# Fitting a helical minibinder to a Rhodococcus anti-sigma factor

This site on a Rhodococcus anti-sigma factor mixes two kinds of chemistry. Aromatic and aliphatic side chains offer an oily surface, while acidic and basic groups sit close by. A binder has to cover the first without stranding the second away from water or a partner.

Target sequence: MNTSGVEMAGTHGRYRSLPRSAGITPHLPTGSPLIPLSSPTEAELTHDSIASLRVRASYSQLPTLRGITRTVANNTGLDVDGTADLALAMDEVASILIGHAIPSSDLTCRFETYGRTLRIVVSVIAHSEIPDKSHSFGWFVLEALVDSVRLEQSEIDADGHITLTMTLEKGLLQERA

Starting binder: SSMLERAMDRLEAIFNEGDAEKMVELYEEKLEDFESREETAEYQGSLRKILAKAKALHAEMQA

Predicted structure:
């Protein structure tokens, strides 16, 4: 009897999507259209999924990413200034990630609300870790424009790939400047 | 590249030189220029936030 084919529970990429944190973390695998039959998503942890998209990890997609970001930001209640902030922040995040992405691979982007916060999660696949970006100009700009920015890097998988994920958060309550 | 992209590239170059005072001076000059141009006016609030962070960095380096 062989159990090696059942490495599905909480082990890696396939179940890393953002459901309930109690040790079950479904994650859509790269290249798979499958969605787990039952997903304890982050929506069950008080957040709401707004939109997700997959585009080529290419600088030619920046206008698309900006446009969708503006629409989502406006529809979730950010004012003109907050919307411009997120559009510029998306340019920075996408430029950083695309610069390290494997050629011909995809960029994925998710928009979620979490309490009174808009969360944007952007991921690519890369061959190597990104150097520390915390002192780069792009990071400096991101820290000026959003409430939180972070970078998470997976371990290198069997194919020699790392998943790079940047997460932005921006408060939905705006005051006149 | 757009005018905004060119301006951000120049600001990045000064940032990489590590001269926070020069970065603040350049940002203040660029804000005035950006206010006069329709294609960059949408980003005025964003540029002011970046400037405020640059001023804080400059003050920290002077302390």
């Amino acid at each position: 009897m062989n159990t090696s084919g059942v490495e599905m529970a909480g082990t890696h990429g396939r179940y890393r999507s953002l459901p309930r944190s109690a040790g079950i973390t479904p994650h859509l695998p790269t290249g798979s259209p499958l969605i787990p039959l039952s997903s304890p998503t982050e929506a069950e942890l008080t957040h709401d999924s707004i939109a997700s998209l997959r585009v080529r990890a290419s600088y030619s997609q920046l206008p698309t990413l900006r446009g969708i970001t503006r629409t989502v930001a406006n529809n979730t209640g950010l004012d003109v200034d907050g919307t411009a902030d997120l559009a510029l922040a998306m340019d920075e995040v996408a430029s950083i990630l695309i610069g390290h992405a494997i050629p011909s691979s995809d960029l994925t982007c998710r928009f979620e609300t979490y309490g009174r916060t808009l969360r944007i999660v952007v991921s690519v696949i890369a061959h190597s870790e990104i150097p520390d970006k915390s002192h780069s100009f792009g990071w400096f700009v991101l820290e000026a424009l959003v409430d939180s920015v972070r970078l998470e890097q997976s371990e290198i998988d069997a194919d020699g790939h790392i998943t790079l994920t940047m997460t932005l958060e921006k408060g939905l309550l705006q005051e006149r400047a | 590249s757009s005018m905004l992209e060119r301006a951000m590239d120049r600001l990045e170059a000064i940032f990489n030189e590590g001269d926070a005072e020069k970065m603040v001076e350049l940002y203040e000059e660029k804000l005035e220029d950006f206010e006069s141009r329709e294609e960059t006016a949408e980003y005025q609030g964003s540029l002011r936030k970046i400037l405020a962070k640059a001023k804080a960095l400059h003050a920290e380096m002077q302390a």

The structures are models, and every verdict on binding comes from calculation rather than experiment.

The binder has 63 residues, so higher numbers always belong to the target, and lower ones to the binder unless stated otherwise. Initially, Met8, Leu11, Glu12 and Phe15 in helix 1 surround the target's Phe137, while Met23 in helix 2 meets Phe140. Helix 3 supplies nonpolar contacts and three salt bridges: Glu42 to Arg70, Lys49 to Asp85 and Lys53 to Glu143. Each variant is built on, and compared with, the current lead, meaning the best design so far.

## Variant 1

Combining p.Arg10Glu, p.Ile14Leu and p.Tyr27Phe is predicted to be strongly advantageous. Positions 10 and 14 make no lasting target contact before or after, and position 27, in helix 2, loses its faint touch on Phe137. Elsewhere, Ile50 gains Ala144. These contacts hardly explain the gain, which may arise within the binder's fold. All three swaps enter the current lead.

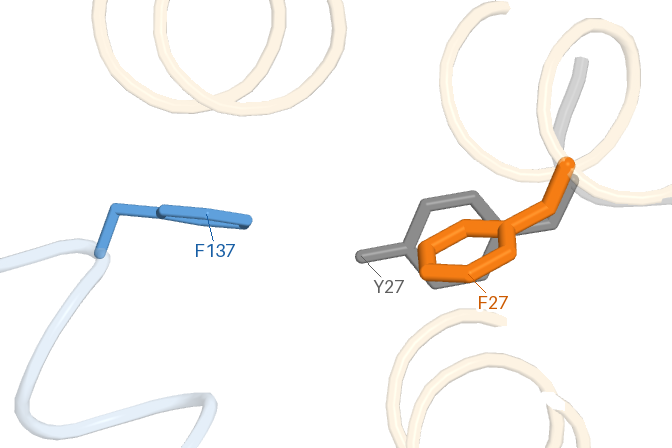
The p.Tyr27Phe swap beside Phe137, with the old side chain gray, the new one orange and target residues blue. Throughout, dashed lines are the polar contacts of just the one model drawn; a bond that most other predictions lack is treated as absent in the text.

## Variant 2

The set p.Glu42Asn, p.Lys49Ala and p.Lys53Glu is predicted to be severely damaging. The salt bridges to Arg70, Asp85 and Glu143 all disappear. Glu53 still lies against Phe140 and Ala144 but brings negative charge near an acid. Removing Lys49's like-charge encounter with Lys170 apparently cannot compensate.

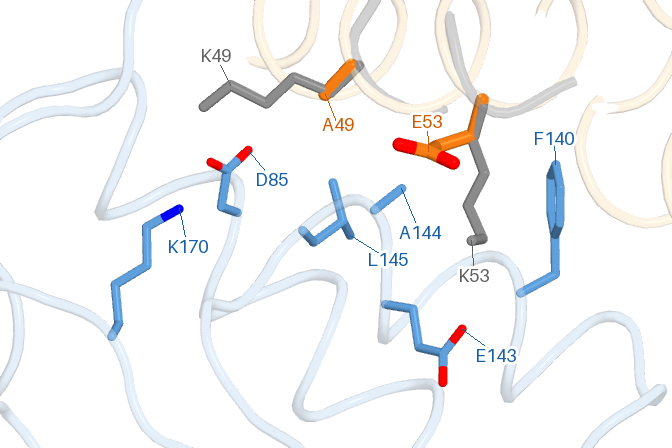
Swaps p.Lys53Glu and p.Lys49Ala with Asp85, Phe140, Glu143 and Lys170.

## Variant 3

Together, p.Lys53Arg, p.Ala54Asp and p.Leu57Asp are predicted to be very damaging. Arginine preserves the lysine's contacts, salt bridge included. However, Asp54 presses against Phe140, while Asp57 and Met23 largely lose that ring. Surrounding an aromatic surface with carboxylates, which prefer water, is a likely cost.

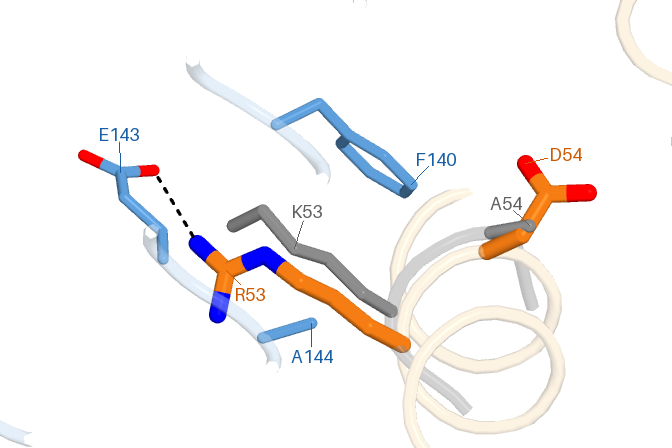
Swaps p.Lys53Arg and p.Ala54Asp with Phe140, Glu143 and Ala144.

## Variant 4

With p.Met8Gln, p.Phe15Val and p.Glu42Gln, the change is predicted to be heavily damaging. Met8 had covered Phe137 and Val141, and Phe15 had reached His135, Ser136, Phe137 and Phe140. Neither polar glutamine nor short valine holds these contacts. Neutral Gln42 also forfeits the Arg70 salt bridge.

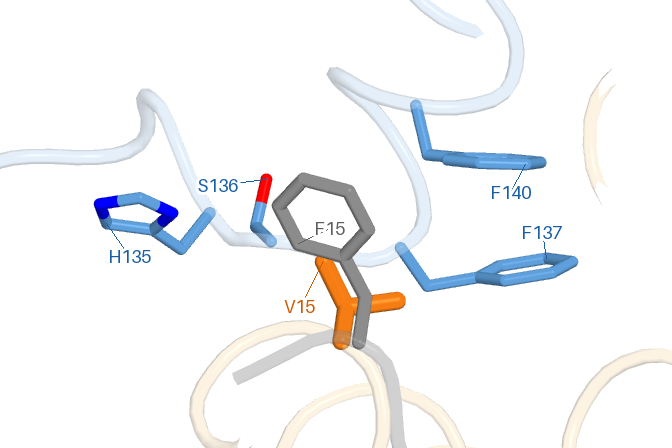
The p.Phe15Val swap near His135, Ser136, Phe137 and Phe140, with the old binder overlaid on the new pose.

## Variant 5

Introducing p.Phe15Leu, p.Lys49Pro and p.Leu57Met is predicted to be severely damaging. The model cannot place this binder reliably, so its contacts are unknown. Proline lacks both the charge that paired with Asp85 and the backbone NH a helix needs, making it a suspect alongside the lost Phe15 ring.

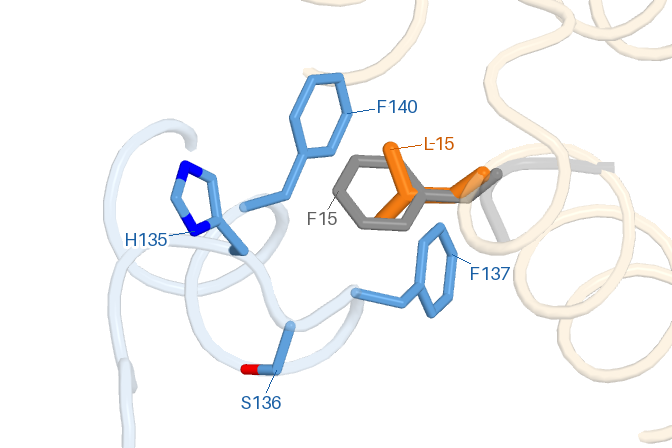
The p.Phe15Leu swap near His135, Ser136, Phe137 and Phe140, overlaid on the current lead's pose.

## Variant 6

The swaps p.Phe15Ala, p.Met23Gln and p.Glu42Gln are predicted to be highly damaging. Ala15 reaches only Phe137, Gln23 lets go of Phe140, and Gln42 merely grazes Arg70. Leu4 and Met8 pick up Leu88, but this seems a poor exchange for the lost aromatic packing and charge pair.

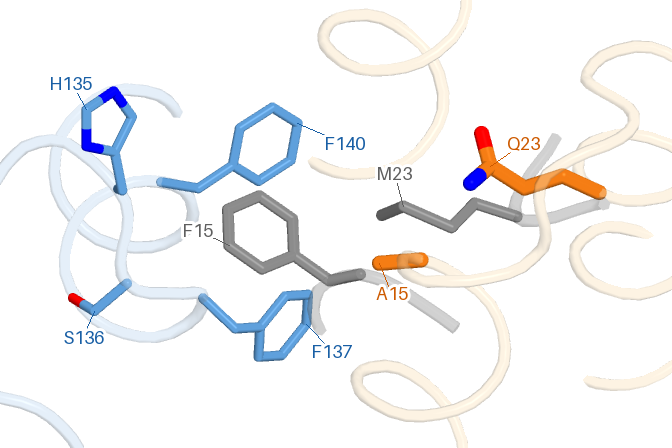
Swaps p.Phe15Ala and p.Met23Gln with His135, Ser136, Phe137 and Phe140.

## Variant 7

Applying p.Leu26His, p.Tyr43Asn and p.Lys53His is predicted to be damaging. His53 keeps the lysine's neighbors but offers Glu143 a hydrogen bond in place of a salt bridge. The smaller Asn43 only skims Ala84, and Ile50 loses Phe140 and Ala144. Position 26 stays off the interface, so any effect there is probably indirect.

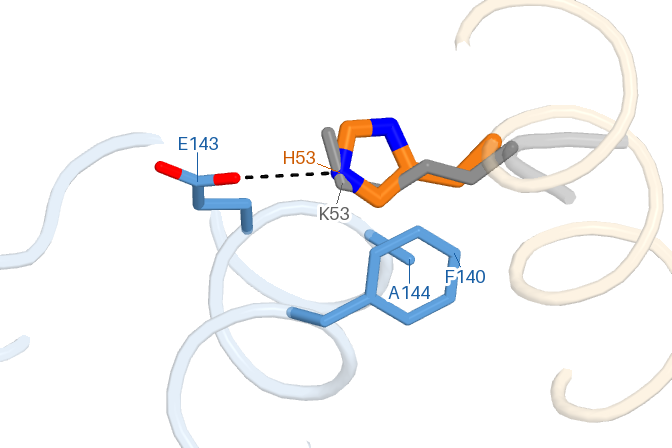
The p.Lys53His swap with Phe140, Glu143 and Ala144.

## Variant 8

The trio p.Glu12Ala, p.Phe15Leu and p.Lys53Val is predicted to be badly damaging. The binder shifts on the target, with Ala12 leaving Phe137 and Leu15 just brushing it. Val53 meets Phe137 and Phe140 but cannot pair with Glu143. Greasy character alone seems insufficient to replace the original shapes and charge.

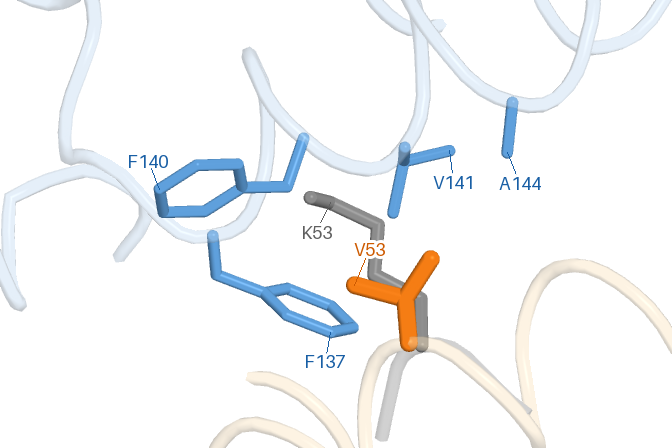
The p.Lys53Val swap near Phe137, Phe140, Val141 and Ala144, with the old binder overlaid on the new pose.

## Variant 9

Making p.Phe15Pro, p.Lys53Asp and p.Ala54Leu is predicted to be severely damaging. No trustworthy binding arrangement emerges. Plausibly, proline disturbs helix 1 while removing its broad aromatic contact, and aspartate repels Glu143. Leucine's effect near Phe140 cannot be read.

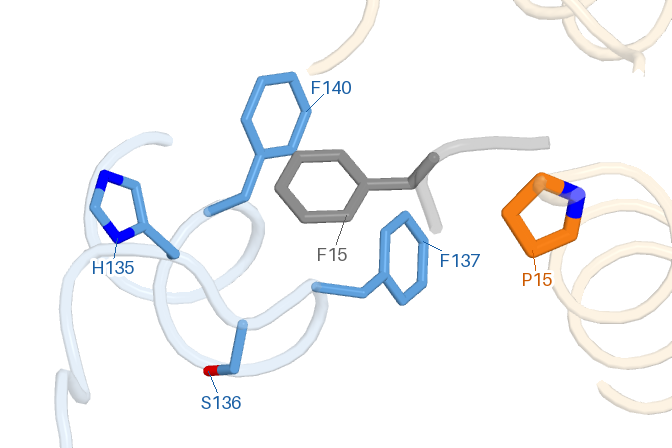
The p.Phe15Pro swap near His135, Ser136, Phe137 and Phe140, overlaid on the current lead's pose.

## Variant 10

A variant carrying p.Phe15Ile, p.Glu42Asn and p.Ser46Phe is predicted to be very damaging. Its position on the target is too uncertain to interpret. The swaps remove the Phe15 ring, the charge facing Arg70 and the hydroxyl bonded to Asp85. A bulky phenylalanine may also crowd the serine's spot.

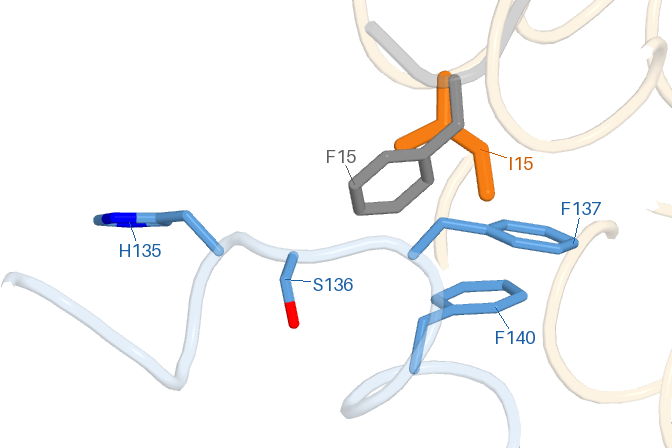
The p.Phe15Ile swap near His135, Ser136, Phe137 and Phe140, overlaid on the current lead's pose.

## Variant 11

Jointly, p.Tyr43Gln, p.Lys53Arg and p.Ala54Val are predicted to be damaging. Arg53 retains the Glu143 salt bridge and adds a hydrogen bond to Phe140's backbone, while Val54 settles against that residue. Yet Gln43 leaves Ala84, and both Met23 and Ile50 lose Phe140. The new contacts may simply displace better ones.

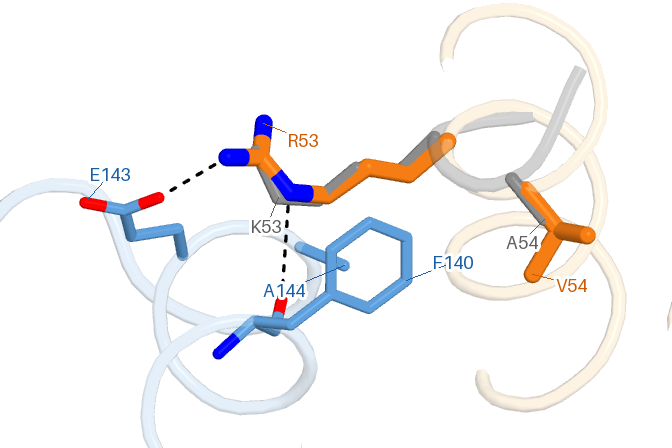
Swaps p.Lys53Arg and p.Ala54Val with Phe140, Glu143 and Ala144.

## Variant 12

The combination of p.Met8Ile, p.Glu42Phe and p.Tyr43Gly is predicted to be heavily damaging. Branched Ile8 keeps Phe137 but misses Val141. Phe42 rests against Arg70 and Ala84 without forming a salt bridge. Glycine gives up most of the tyrosine's contact with Ala84 and may loosen helix 3.

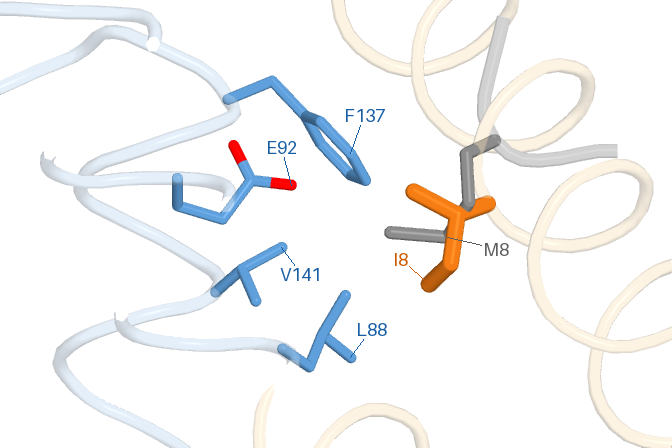
The p.Met8Ile swap with Leu88, Glu92, Phe137 and Val141.

## Variant 13

Swapping in p.Glu12Met, p.Glu42Gln and p.Leu57His is predicted to be damaging. Met12 and His57 maintain contact with Phe137 and Phe140, respectively, though Met23 and Ile50 slip off Phe140. Glutamine has nearly glutamate's shape but loses the Arg70 salt bridge, suggesting that charge matters here.

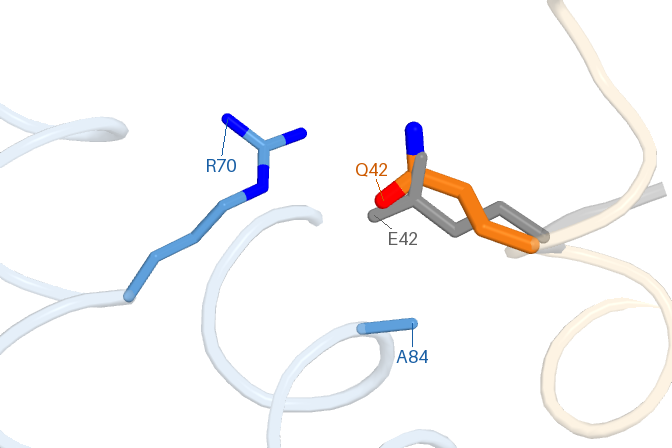
The p.Glu42Gln swap with Arg70 and Ala84.

## Variant 14

The set p.Leu11Ala, p.Ala41Leu and p.Glu60Ala is predicted to be advantageous. Ala11 still touches Phe137, while positions 41 and 60 stay clear of the target. Met23 gains Phe137 and Lys49 gains Leu145, although Ile50 loses Phe140 and Ala144. A smaller residue at 11 may let the ring settle better, but no swap is tested alone. All three carry forward into the current lead.

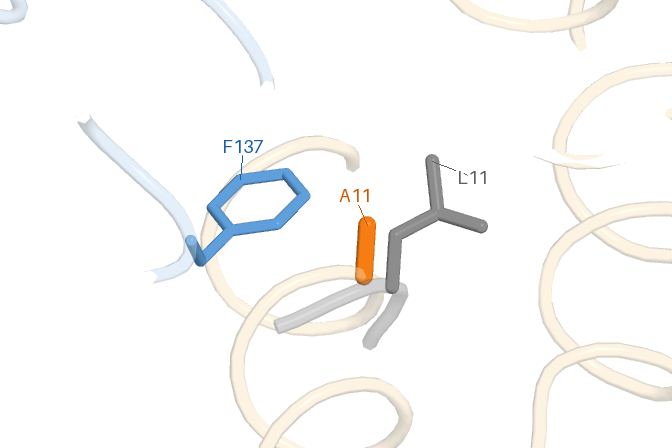
The p.Leu11Ala swap beside Phe137.

## Variant 15

Together, p.Phe15Leu, p.Phe27Leu and p.Lys53Tyr are predicted to be severely damaging. Leu15 holds only Phe137, losing His135, Ser136 and Phe140, and Leu27 drops a marginal touch on Phe137. Tyr53 covers the same residues as lysine but has no positive charge for Glu143.

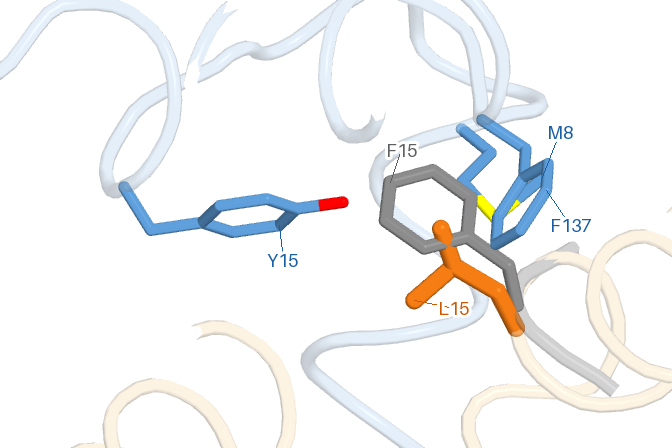
The p.Phe15Leu swap with the target's Met8, Tyr15 and Phe137, the old binder overlaid on the new pose.

## Variant 16

Introducing p.Glu12Asp, p.Phe27Tyr and p.Ser46Thr is predicted to be highly damaging. Positions 12 and 27 keep their contacts with Phe137. Serine had bonded to both the side chain and backbone of Asp85, whereas threonine loses the backbone bond and touches Leu145. Its methyl group may act as a wedge, since Lys49 loses Leu145 and Ile50 loses Val141. Reversing the earlier swap at 27 could also contribute.

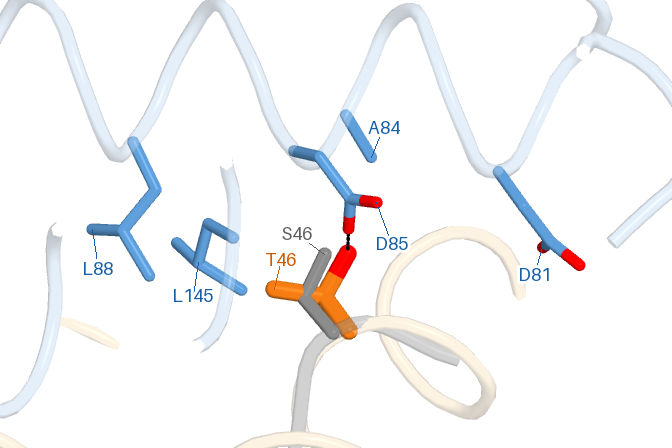
The p.Ser46Thr swap with Ala84, Asp85, Leu88 and Leu145.

## Variant 17

The trio p.Glu42Tyr, p.Ile50Thr and p.Lys53Glu is predicted to be very damaging. The salt bridges to Arg70 and Glu143 vanish. Where isoleucine nestled against Val141 and Leu145, the smaller, polar threonine makes only glancing contacts, probably leaving this oily patch poorly covered.

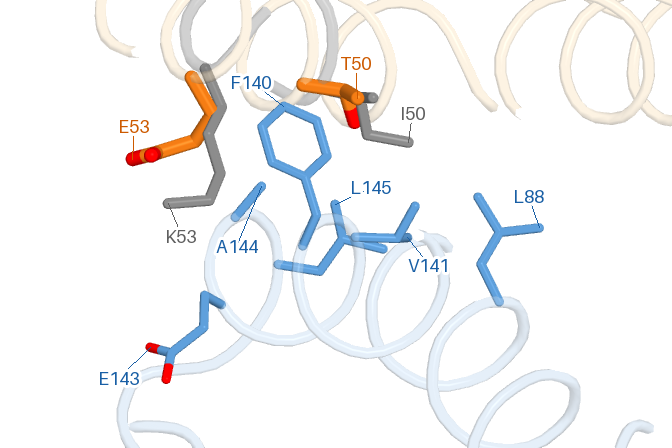
Swaps p.Lys53Glu and p.Ile50Thr with Phe140, Val141, Glu143 and Leu145.

## Variant 18

With p.Ala11Phe, p.Glu12Leu and p.Leu57Gln, the change is predicted to be badly damaging. Positions 11 and 12 still meet Phe137, and 57 still meets Phe140, so the contacts do not explain the drop. Crowding around Phe137 and added polarity beside Phe140 are both possible.

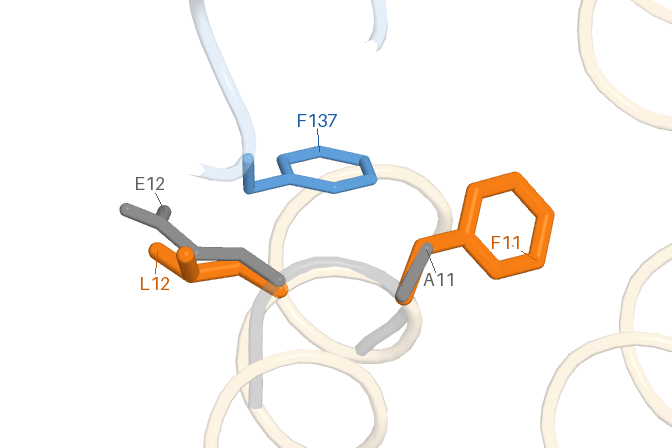
Swaps p.Glu12Leu and p.Ala11Phe beside Phe137.

## Variant 19

Combining p.Glu5Arg, p.Ala11Ser and p.Ile50Val is predicted to be damaging. Arg5 creates a hydrogen bond to Ser95, and Ser11 stays against Phe137. Valine, one carbon shorter than isoleucine, keeps Val141 but loses Leu145. Lys49 also leaves Leu145 and Lys53 loses packing with Glu143, so a looser helix 3 fit may outweigh the new bond.

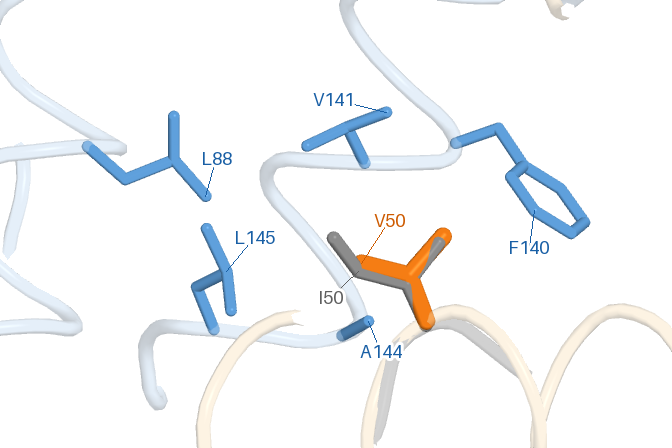
The p.Ile50Val swap with Val141, Ala144 and Leu145.

## What this target wants

The best design is variant 14, which carries p.Arg10Glu, p.Leu11Ala, p.Ile14Leu, p.Tyr27Phe, p.Ala41Leu and p.Glu60Ala. Its interface is modelled with confidence, and it is predicted to bind far better than the start.

Final binder: SSMLERAMDEAEALFNEGDAEKMVELFEEKLEDFESREETLEYQGSLRKILAKAKALHAAMQA

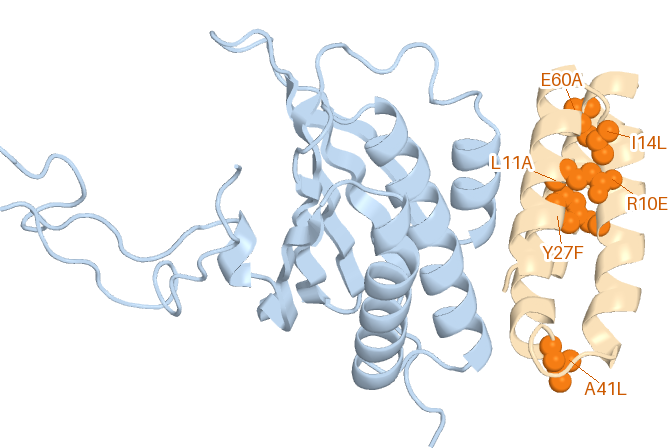
The final complex, with the target pale blue, the binder pale orange and side chains that differ from the start as orange spheres.

Because swaps always come in groups, each position's preference is an inference. The predictions favor a nonpolar cradle for Phe137 and Phe140, centered on an aromatic Phe15. Every variant replacing that ring fares much worse. Around it they favor flexible Met8 and Met23, a small Ala11, the existing Glu12 and a nonpolar Leu57. Ile50 supplies the reach to cover both Val141 and Leu145, and Tyr43 meets Ala84 while hydrogen bonding to Arg70.

The polar groups appear to want matched partners: an acid at 42 for Arg70, a compact serine at 46 and a lysine at 49 for Asp85, and a long, positive side chain at 53 for Glu143. Arginine preserves that last pairing but appears in no improved variant.

The predictions argue against neutralizing or reversing these charges, placing acids at 54 and 57 beside Phe140, shrinking Phe15 or Ile50, and putting proline or glycine into the contacting helices. They favor keeping the main contacts intact while adjusting the residues around and behind them.